# Side-chain replacements in a minibinder against LptE

The target is the LPS assembly lipoprotein LptE from Azospirillaceae.

Target sequence: MSSSNGIPTASARRLAARAATGLLLLAGPLALSACGFHTVYGSHTAQDGKPTTEAQLSTVSIDIIPDRVGQMLRNNLIDRFYRDTGRPAKPVYRLSVALRSTKENLGIQKDATATRARLHVMADYQLIDVKTSKTLYRTSSRSIISYDISEAQYSTMVAEQDAYDRALTEVAEEITARLALYFDRGPEKPADKPGEKPVVLPPAQ

Starting binder sequence: GFSPRLQRVLQQGSRLHQRQLRQQQRDARRGQPNPQRERQQRRQLQQLIRRLRPQLPPDDQFFVDQFWDRLQ

Here is the predicted structure of the unmutated complex.
């Protein structure tokens, strides 16, 4: 029977090859659709027809942030802004970040040794229109992380590195979220309105 | 986290330093601080760091330098 019904000759091999090719072709679009059922609506255009957060963030270049801690933050932001697209060849916006970190020793014992530390990371940042060089949005974000100090210097260095990793992740997440909110609500039309008021800076300037 | 090679270097330096501190504490309990031994111990730790530091990539070398600075 058949594969004669299933075409046992060259036709059967061609049918099997076409079925395999068809399956790959069907699986390919389905895999893309399944991963991107929201991608049909999503990674570049939201359901309401405007650009997605990812598309808008990908138009932002990120200035160099000095020092090692600054480069860690910048790498975190690059990973979030350019996840799907790579860095912009022609950025529309530029993100400038001033980063500070301080450590406060806590739990001081009688021999003047600390038992804990508190890491403060503060970022003051602004989104700048590349064409006009005007600041469109400025605010700050911060993270505060406590960690243990021990007599073993290696253990203290591990705890401190982990604290920096967590703090910079939190700051990068907040910067990303605030810029996404800004793009969702408010970059429209300062340049489009004659005599329009300047971009409203946040109070934490 | 630290790379495995960086972890081993820092652990090796930390263990040496802890042994040196225990010896210094013994000297102090005897009322006999020994500045020559302490200078030798500092040189010993510095020589270890100078030997191991170049074996690491530059990003890891930063943490070795930070370790040394904490001991100053």
């Amino acid at each position: 029977m058949s594969s004669s019904n299933g075409i046992p000759t060259a036709s059967a091999r061609r049918l099997a090859a076409r079925a395999a090719t068809g399956l790959l072709l069907l699986a390919g679009p389905l895999a893309l659709s399944a991963c991107g059922f929201h991608t049909v609506y999503g990674s570049h255009t939201a359901q309401d027809g405007k650009p997605t957060t990812e598309a808008q963030l990908s138009t932002v270049s990120i200035d160099i942030i000095p020092d090692r801690v600054g480069q860690m933050l910048r790498n975190n932001l690059i990973d979030r802004f350019y996840r799907d697209t790579g860095r912009p060849a022609k950025p529309v916006y530029r993100l400038s970040v001033a980063l500070r970190s301080t450590k406060e020793n806590l739990g001081i014992q009688k021999d003047a040794t600390a038992t804990r530390a508190r890491l403060h990371v503060m970022a003051d940042y602004q989104l700048i229109d590349v064409k006009t060089s005007k600041t469109l949005y400025r605010t700050s974000s911060r993270s505060i992380i406590s960690y243990d100090i021990s007599e073993a210097q290696y253990s203290t260095m591990v705890a401190e590195q982990d604290a920096y990793d967590r703090a910079l992740t939190e700051v990068a997440e907040e910067i990303t979220a605030r810029l996404a909110l800004y793009f969702d609500r408010g970059p429209e039309k300062p340049a489009d309105k004659p005599g329009e008021k300047p971009v409203v800076l946040p109070p934490a300037q | 986290g630290f790379s495995p090679r960086l972890q081993r270097v820092l652990q090796q330096g930390s263990r040496l330093h802890q042994r040196q501190l225990r010896q210094q504490q013994r000297d102090a309990r005897r009322g006999q601080p020994n500045p020559q031994r302490e200078r030798q111990q500092r040189r010993q730790l510095q020589q270890l760091i100078r030997r191991l530091r170049p074996q690491l990539p530059p990003d890891d070398q930063f943490f070795v330098d930070q370790f040394w600075d904490r001991l100053q």

All structures and binding outcomes described here are computed, not measured.

## F67N

The first candidate puts asparagine in place of F67, a residue on helix 3 of the binder whose ring rests against the target's M157. The predicted effect on binding is unfavorable, so the starting design remains the incumbent, the best design so far.

The variant cannot be placed reliably on the target, which leaves the contacts of N67 unknown. Methionine pairs well with aromatic rings, and a short polar amide is probably a poor substitute.

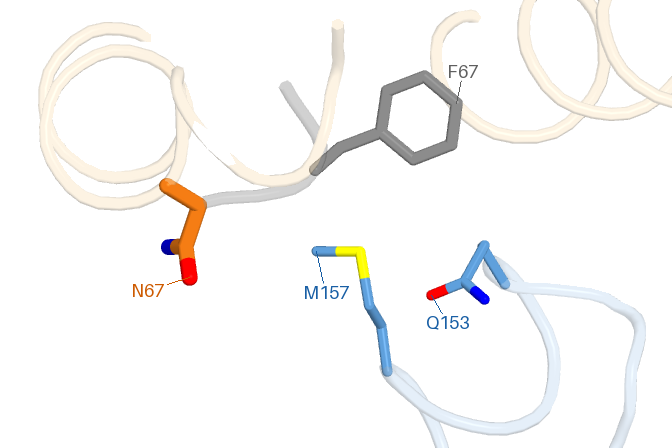
F67N laid onto the earlier design's pose, with the old side chain in gray, the new one in orange, and target residues Q153 and M157 in blue. These views use one predicted model apiece and draw its polar contacts as dashes; only those that persist from model to model count as bonds in the text.

## F2D

F2, in the binder's N-terminal loop, lies against Y154, M157, V158 and Q161 of a target helix. Its replacement by aspartate is predicted to reduce affinity, and the incumbent stays.

No dependable binding geometry emerges. The patch under the ring is largely nonpolar, so a carboxylate would presumably have to shed water there with little in return.

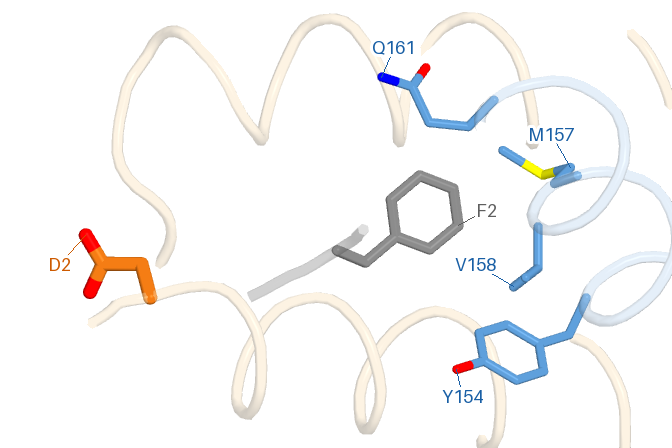
F2D laid onto the earlier design's pose, beside target residues Y154, M157, V158 and Q161.

## G13L

G13 sits in helix 1 of the binder and makes no lasting contact with the target. With leucine there, predicted binding improves, and this candidate becomes the incumbent.

L13 does not engage the target either. Elsewhere, binder Q18 settles against target A152, while binder L71 leaves target Q153. The benefit is probably indirect: glycine makes a helix flexible, whereas leucine favors the helical conformation and may steady the surface that helix 1 presents.

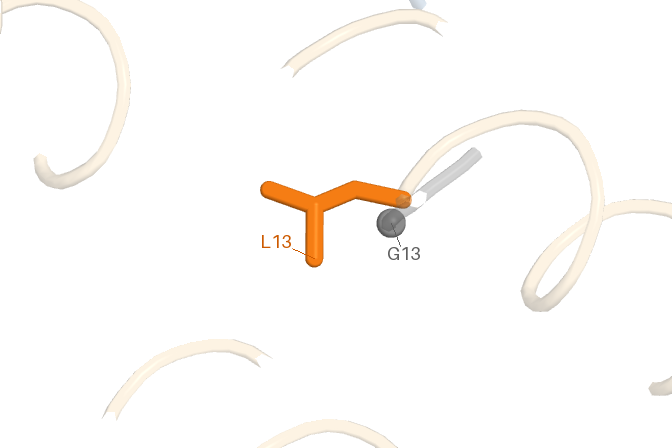
G13L, with no target residue near enough to be drawn.

## L10Y

In the incumbent, L10 on helix 1 nestles against the target's Y154 and M157. Under L10Y, the interface is expected to become much weaker, and leucine is retained.

The modelled complex is too uncertain to show where the tyrosine goes. A likely explanation is that a space suited to a branched aliphatic side chain cannot take a longer, rigid ring.

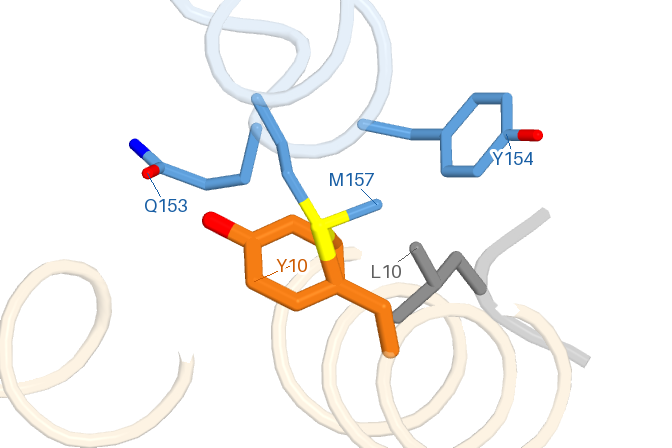
L10Y with target residues Q153, Y154 and M157.

## S14H

One turn along helix 1, the binder's S14 touches target Y154 and forms a hydrogen bond to its backbone. Given histidine here, the candidate is expected to roughly equal the incumbent, and the replacement is not carried forward.

H14 still lies against Y154 but lacks the hydrogen bond. Binder L71 regains target Q153, while binder Q18 and F62 part from target A152 and R68, respectively. The gains and losses may offset one another, though the contacts alone do not show why.

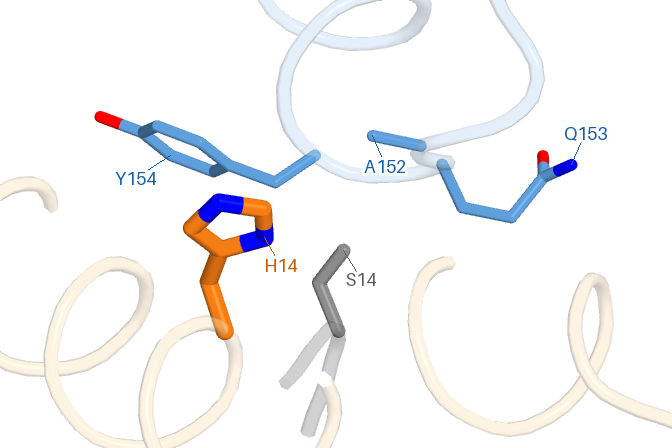
S14H with target residues A152, Q153 and Y154.

## Q11Y

Q11 is another helix 1 residue that leans on the target's Y154. In the Q11Y variant, the binder's predicted hold is weaker, so glutamine stays.

Y11 finds no consistent partner on the target. Two tyrosines can stack, but only at a suitable distance and angle, and the flexible glutamine may reach Y154 in a way that the stiffer ring cannot.

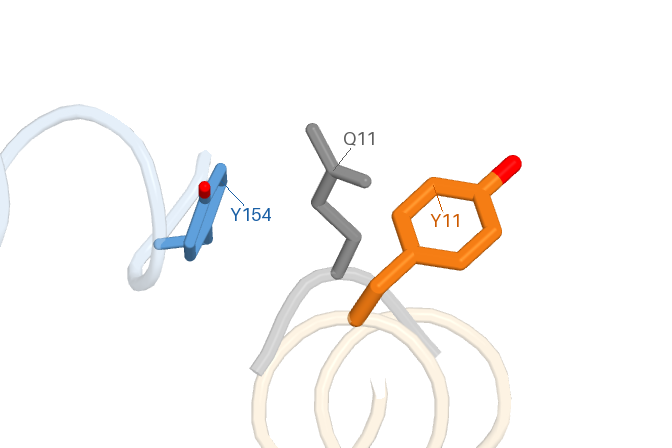
Q11Y with target residue Y154.

## Q25Y

Farther along helix 1, the binder's Q25 makes a hydrogen bond to E151 in a target loop. When tyrosine is evaluated in its place, the computed call is unfavorable, and the incumbent is unchanged.

Y25 keeps no stable contact with the target. Binder D59 picks up a backbone hydrogen bond with target R68, but binder Q18 comes off target A152 and binder R70 off target M157. Glutamine's amide is a good donor to a carboxylate, and the tyrosine hydroxyl is probably not positioned to take over.

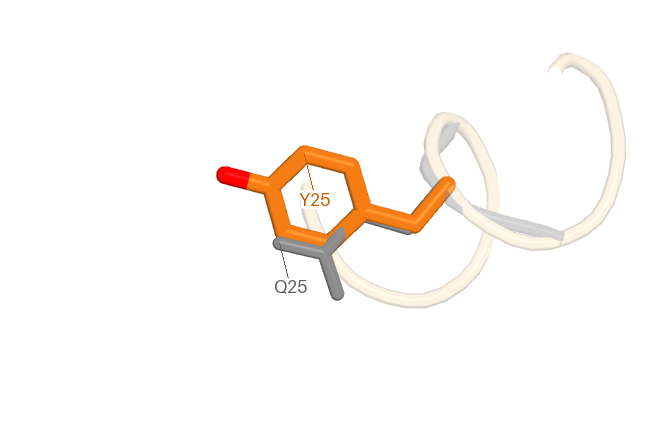
Q25Y with the old binder laid onto the new pose and no target residue close enough to be drawn.

## R70Y

R70, on the binder's helix 3, has mixed surroundings. It forms a salt bridge with target E160 and lies along Q153 and M157, but it also brings its positive charge near the target's K103. The tyrosine replacement is classed by prediction as strongly affinity-reducing and is set aside.

The candidate has no trustworthy docked arrangement. Tyrosine removes the like-charge pairing, but it also gives up the salt bridge, and its bulky ring may fit poorly where a flexible chain could adapt.

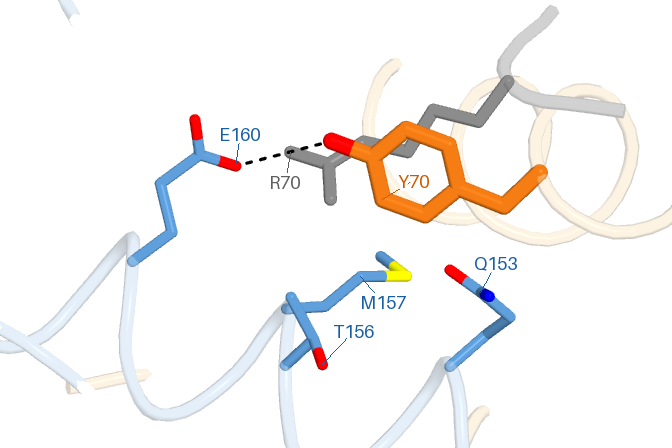
R70Y with target residues Q153, T156, M157 and E160.

## L10F

This candidate exchanges the binder's L10, which contacts target Y154 and M157, for phenylalanine. With L10F, modelled binding weakens sharply, and leucine again stays.

The new ring cannot be located with confidence. Since phenylalanine and tyrosine both fare badly, the hydroxyl is unlikely to be the main problem. The size and flat shape of the ring are the more plausible cause.

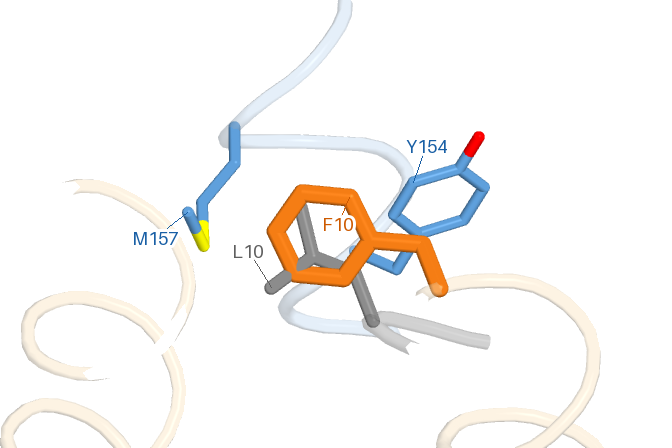
L10F with target residues Y154 and M157.

## R70N

Here asparagine replaces the binder's R70, the arginine that pairs with target E160, rests on Q153 and M157, and sits near K103. Under R70N, the interface is predicted to become stronger, making G13L/R70N the incumbent.

N70 gives up the arginine's packing but keeps E160 as a partner through a hydrogen bond. Binder Q66 now bonds to E160 too, and binder L71 returns to target Q153. A small neutral amide plausibly serves the glutamate without repelling K103. Tyrosine is also neutral, so removing the charge is apparently not enough, and compact size probably matters as well.

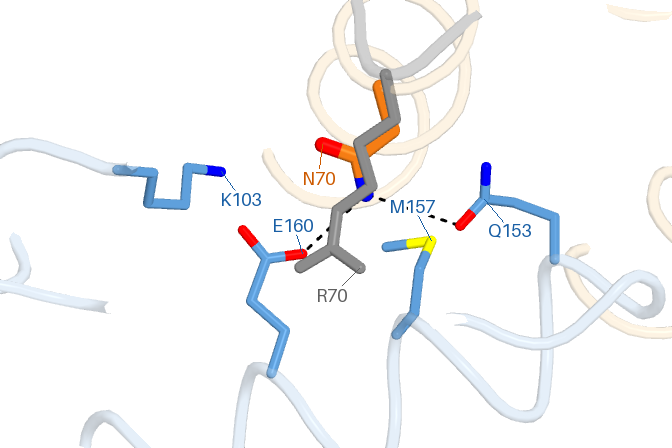
R70N with the old binder laid onto the new pose, showing target residues K103, Q153, M157 and E160.

## F67D

In the new incumbent, the binder's F67 covers both Q153 and M157 of the target. Given aspartate at this position, the candidate is expected to fall far short of the incumbent, and phenylalanine is kept.

No well-defined complex is obtained. Both asparagine and aspartate take away the broad nonpolar face that meets M157, which is the likely shared cost. Aspartate may add the penalty of burying a charge, although the two replacements are made on different backgrounds.

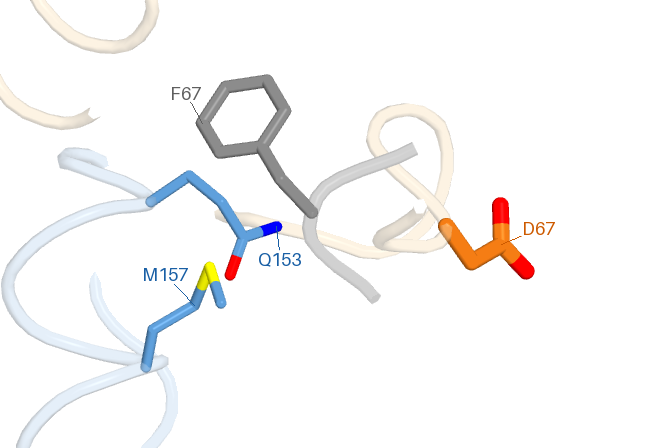
F67D laid onto the earlier design's pose, beside target residues Q153 and M157.

## S14H on the G13L/R70N background

The binder's S14 still touches target Y154, and it now hydrogen-bonds to the backbone of both Q153 and Y154. In this S14H variant, the computed hold on the target is much weaker, so serine remains.

This time the binder's placement is unresolved. With R70N present, the small hydroxyl may sit more snugly against the target backbone, leaving no room for an imidazole. A replacement that looks neutral in one background need not be so in another.

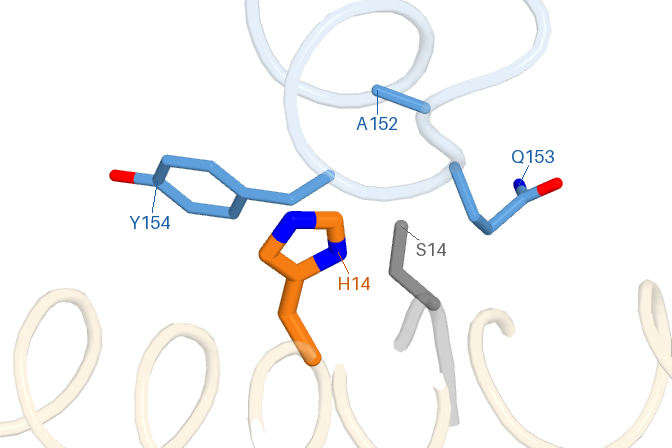
S14H beside target residues A152, Q153 and Y154.

## F63Q

F63, on helix 3 of the binder, presses against target R68, M157 and Q161. For glutamine in its place, the predicted effect is strongly unfavorable, and the incumbent stands.

Q63 only grazes those same residues. Binder G1 gains a backbone hydrogen bond with target D165, but binder S14 loses its bonds to the target backbone and its contact with Y154. The ring's bulk therefore seems to help seat the whole binder, including helix 1.

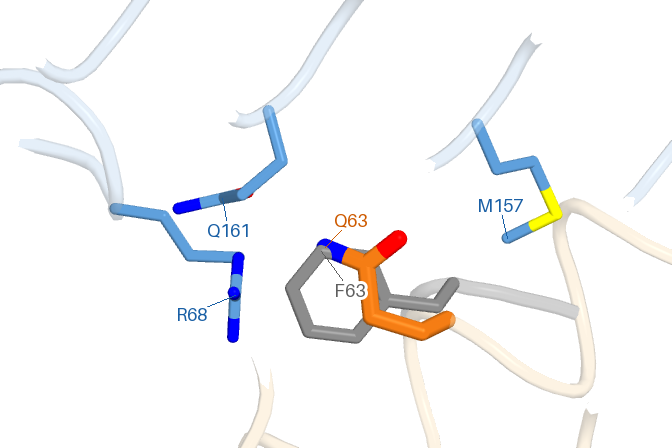
F63Q with target residues R68, M157 and Q161.

## H17N

H17, on the binder's helix 1, merely brushes target E151. Its replacement by asparagine is predicted to be strongly affinity-reducing, and histidine is retained.

N17 has no persistent target contact. Over on helix 3, binder N70 loses its hydrogen bond to target E160, and binder L71 separates from target Q153. The histidine's own faint contact does not explain so large an effect. Asparagine's low helix propensity, or a shift between the binder's helices, could contribute.

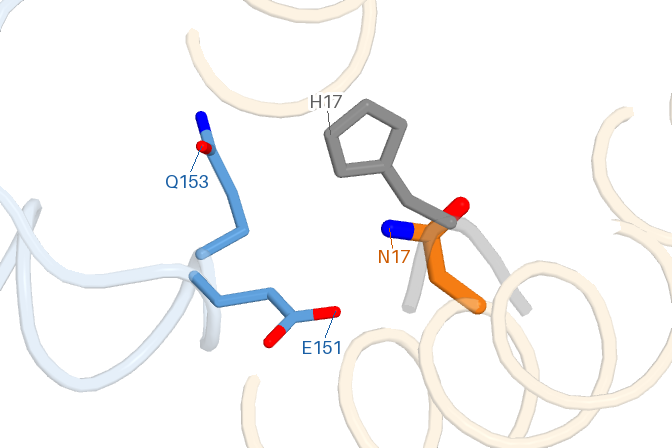
H17N with target residues E151 and Q153.

## F63W

The binder's F63, lying against target R68, M157 and Q161, now becomes tryptophan. With F63W, predicted binding improves greatly, and G13L/F63W/R70N becomes the incumbent.

W63 keeps M157 and Q161 and extends to E160 and Y164 on the same target helix. It leaves R68, which binder D59 now contacts, and binder F62 gains target V69. Binder Q66 moves its hydrogen bond from target E160 to K103, and both Q66 and binder L10 come off M157. The larger indole probably covers this helical surface more fully, which fits the predicted order of glutamine below phenylalanine below tryptophan.

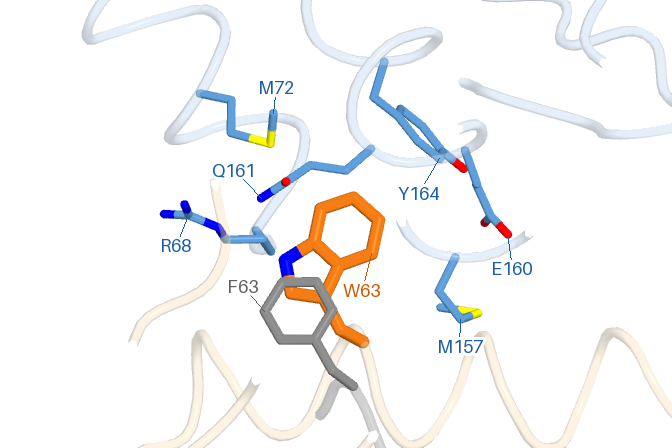
F63W with target residues R68, M72, M157, E160, Q161 and Y164.

## Q7W

Q7, near the start of the binder's helix 1, rests on target Y154. Under Q7W, the modelled interface becomes much weaker, so glutamine is kept.

W7 still contacts Y154 and even adds a hydrogen bond to it, so the contacts do not account for the result. One possibility is that the indole crowds the other binder side chains gathered around that tyrosine.

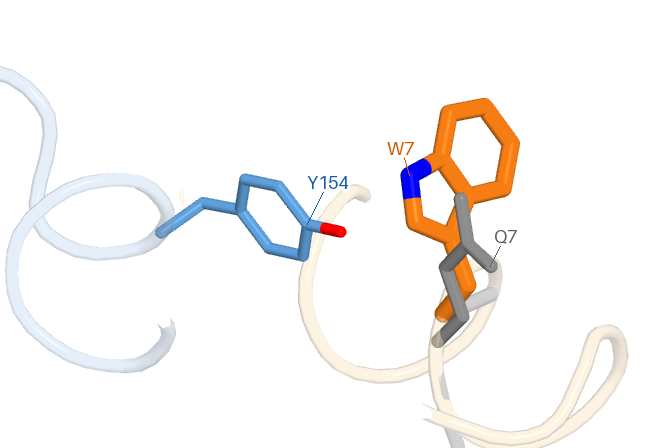
Q7W with target residue Y154.

## L48Q

L48 belongs to helix 2 of the binder and has no regular contact with the target. Given L48Q, the candidate is expected to bind about as well as the incumbent, and the replacement is not adopted.

Q48 likewise stays out of the interface, which is probably why the change in polarity makes so little difference.

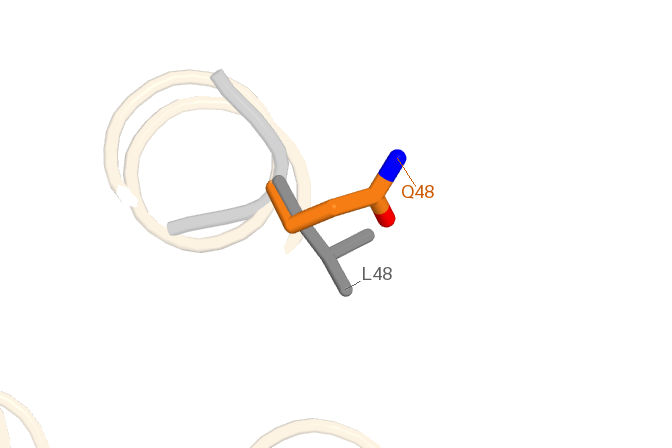
L48Q, with no target residue within drawing range.

## The final design and what LptE asks of a binder

The best design overall is G13L/F63W/R70N, which is predicted to bind far better than the start and has a confidently modelled interface.

Final binder sequence: GFSPRLQRVLQQLSRLHQRQLRQQQRDARRGQPNPQRERQQRRQLQQLIRRLRPQLPPDDQFWVDQFWDNLQ

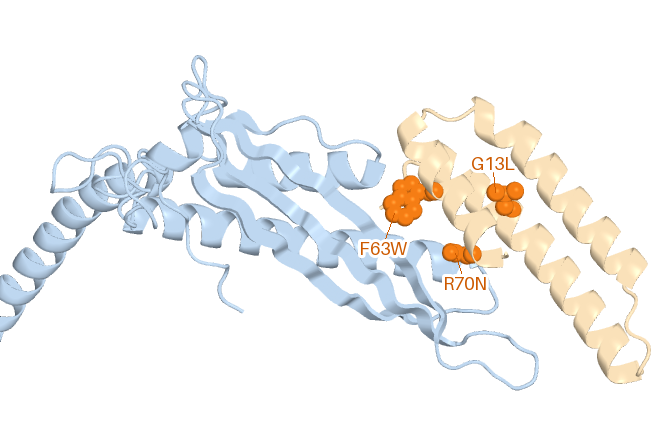
The whole final complex, with the target in pale blue, the binder in pale orange, and the side chains that differ from the start as orange spheres.

The predictions favor a binder that covers the target helix from Q153 to Y164 with well-placed nonpolar side chains. Binder F2 spans target Y154, M157, V158 and Q161, binder F67 meets Q153 and M157, and binder W63 reaches from M157 to Y164. Aromatic residues are preferred over the polar ones tried at all three positions, with tryptophan the best tested at 63.

Around target Y154, the predictions favor smaller or more flexible binder residues: leucine at 10, glutamine at 7 and 11, and serine at 14 to bond with the target backbone. At the charged margins they favor neutral amides, with binder Q25 bonding to target E151, Q66 to K103, and N70 to both K103 and E160 in the final model. Leucine over glycine at binder position 13 and histidine over asparagine at 17 are also preferred, despite little or no direct contact.

The changes to avoid, by these predictions, are stripping the rings from binder positions 2, 63 and 67, introducing rings at 7, 10, 11, 14, 25 or 70, and probably placing a positive charge beside the target's K103.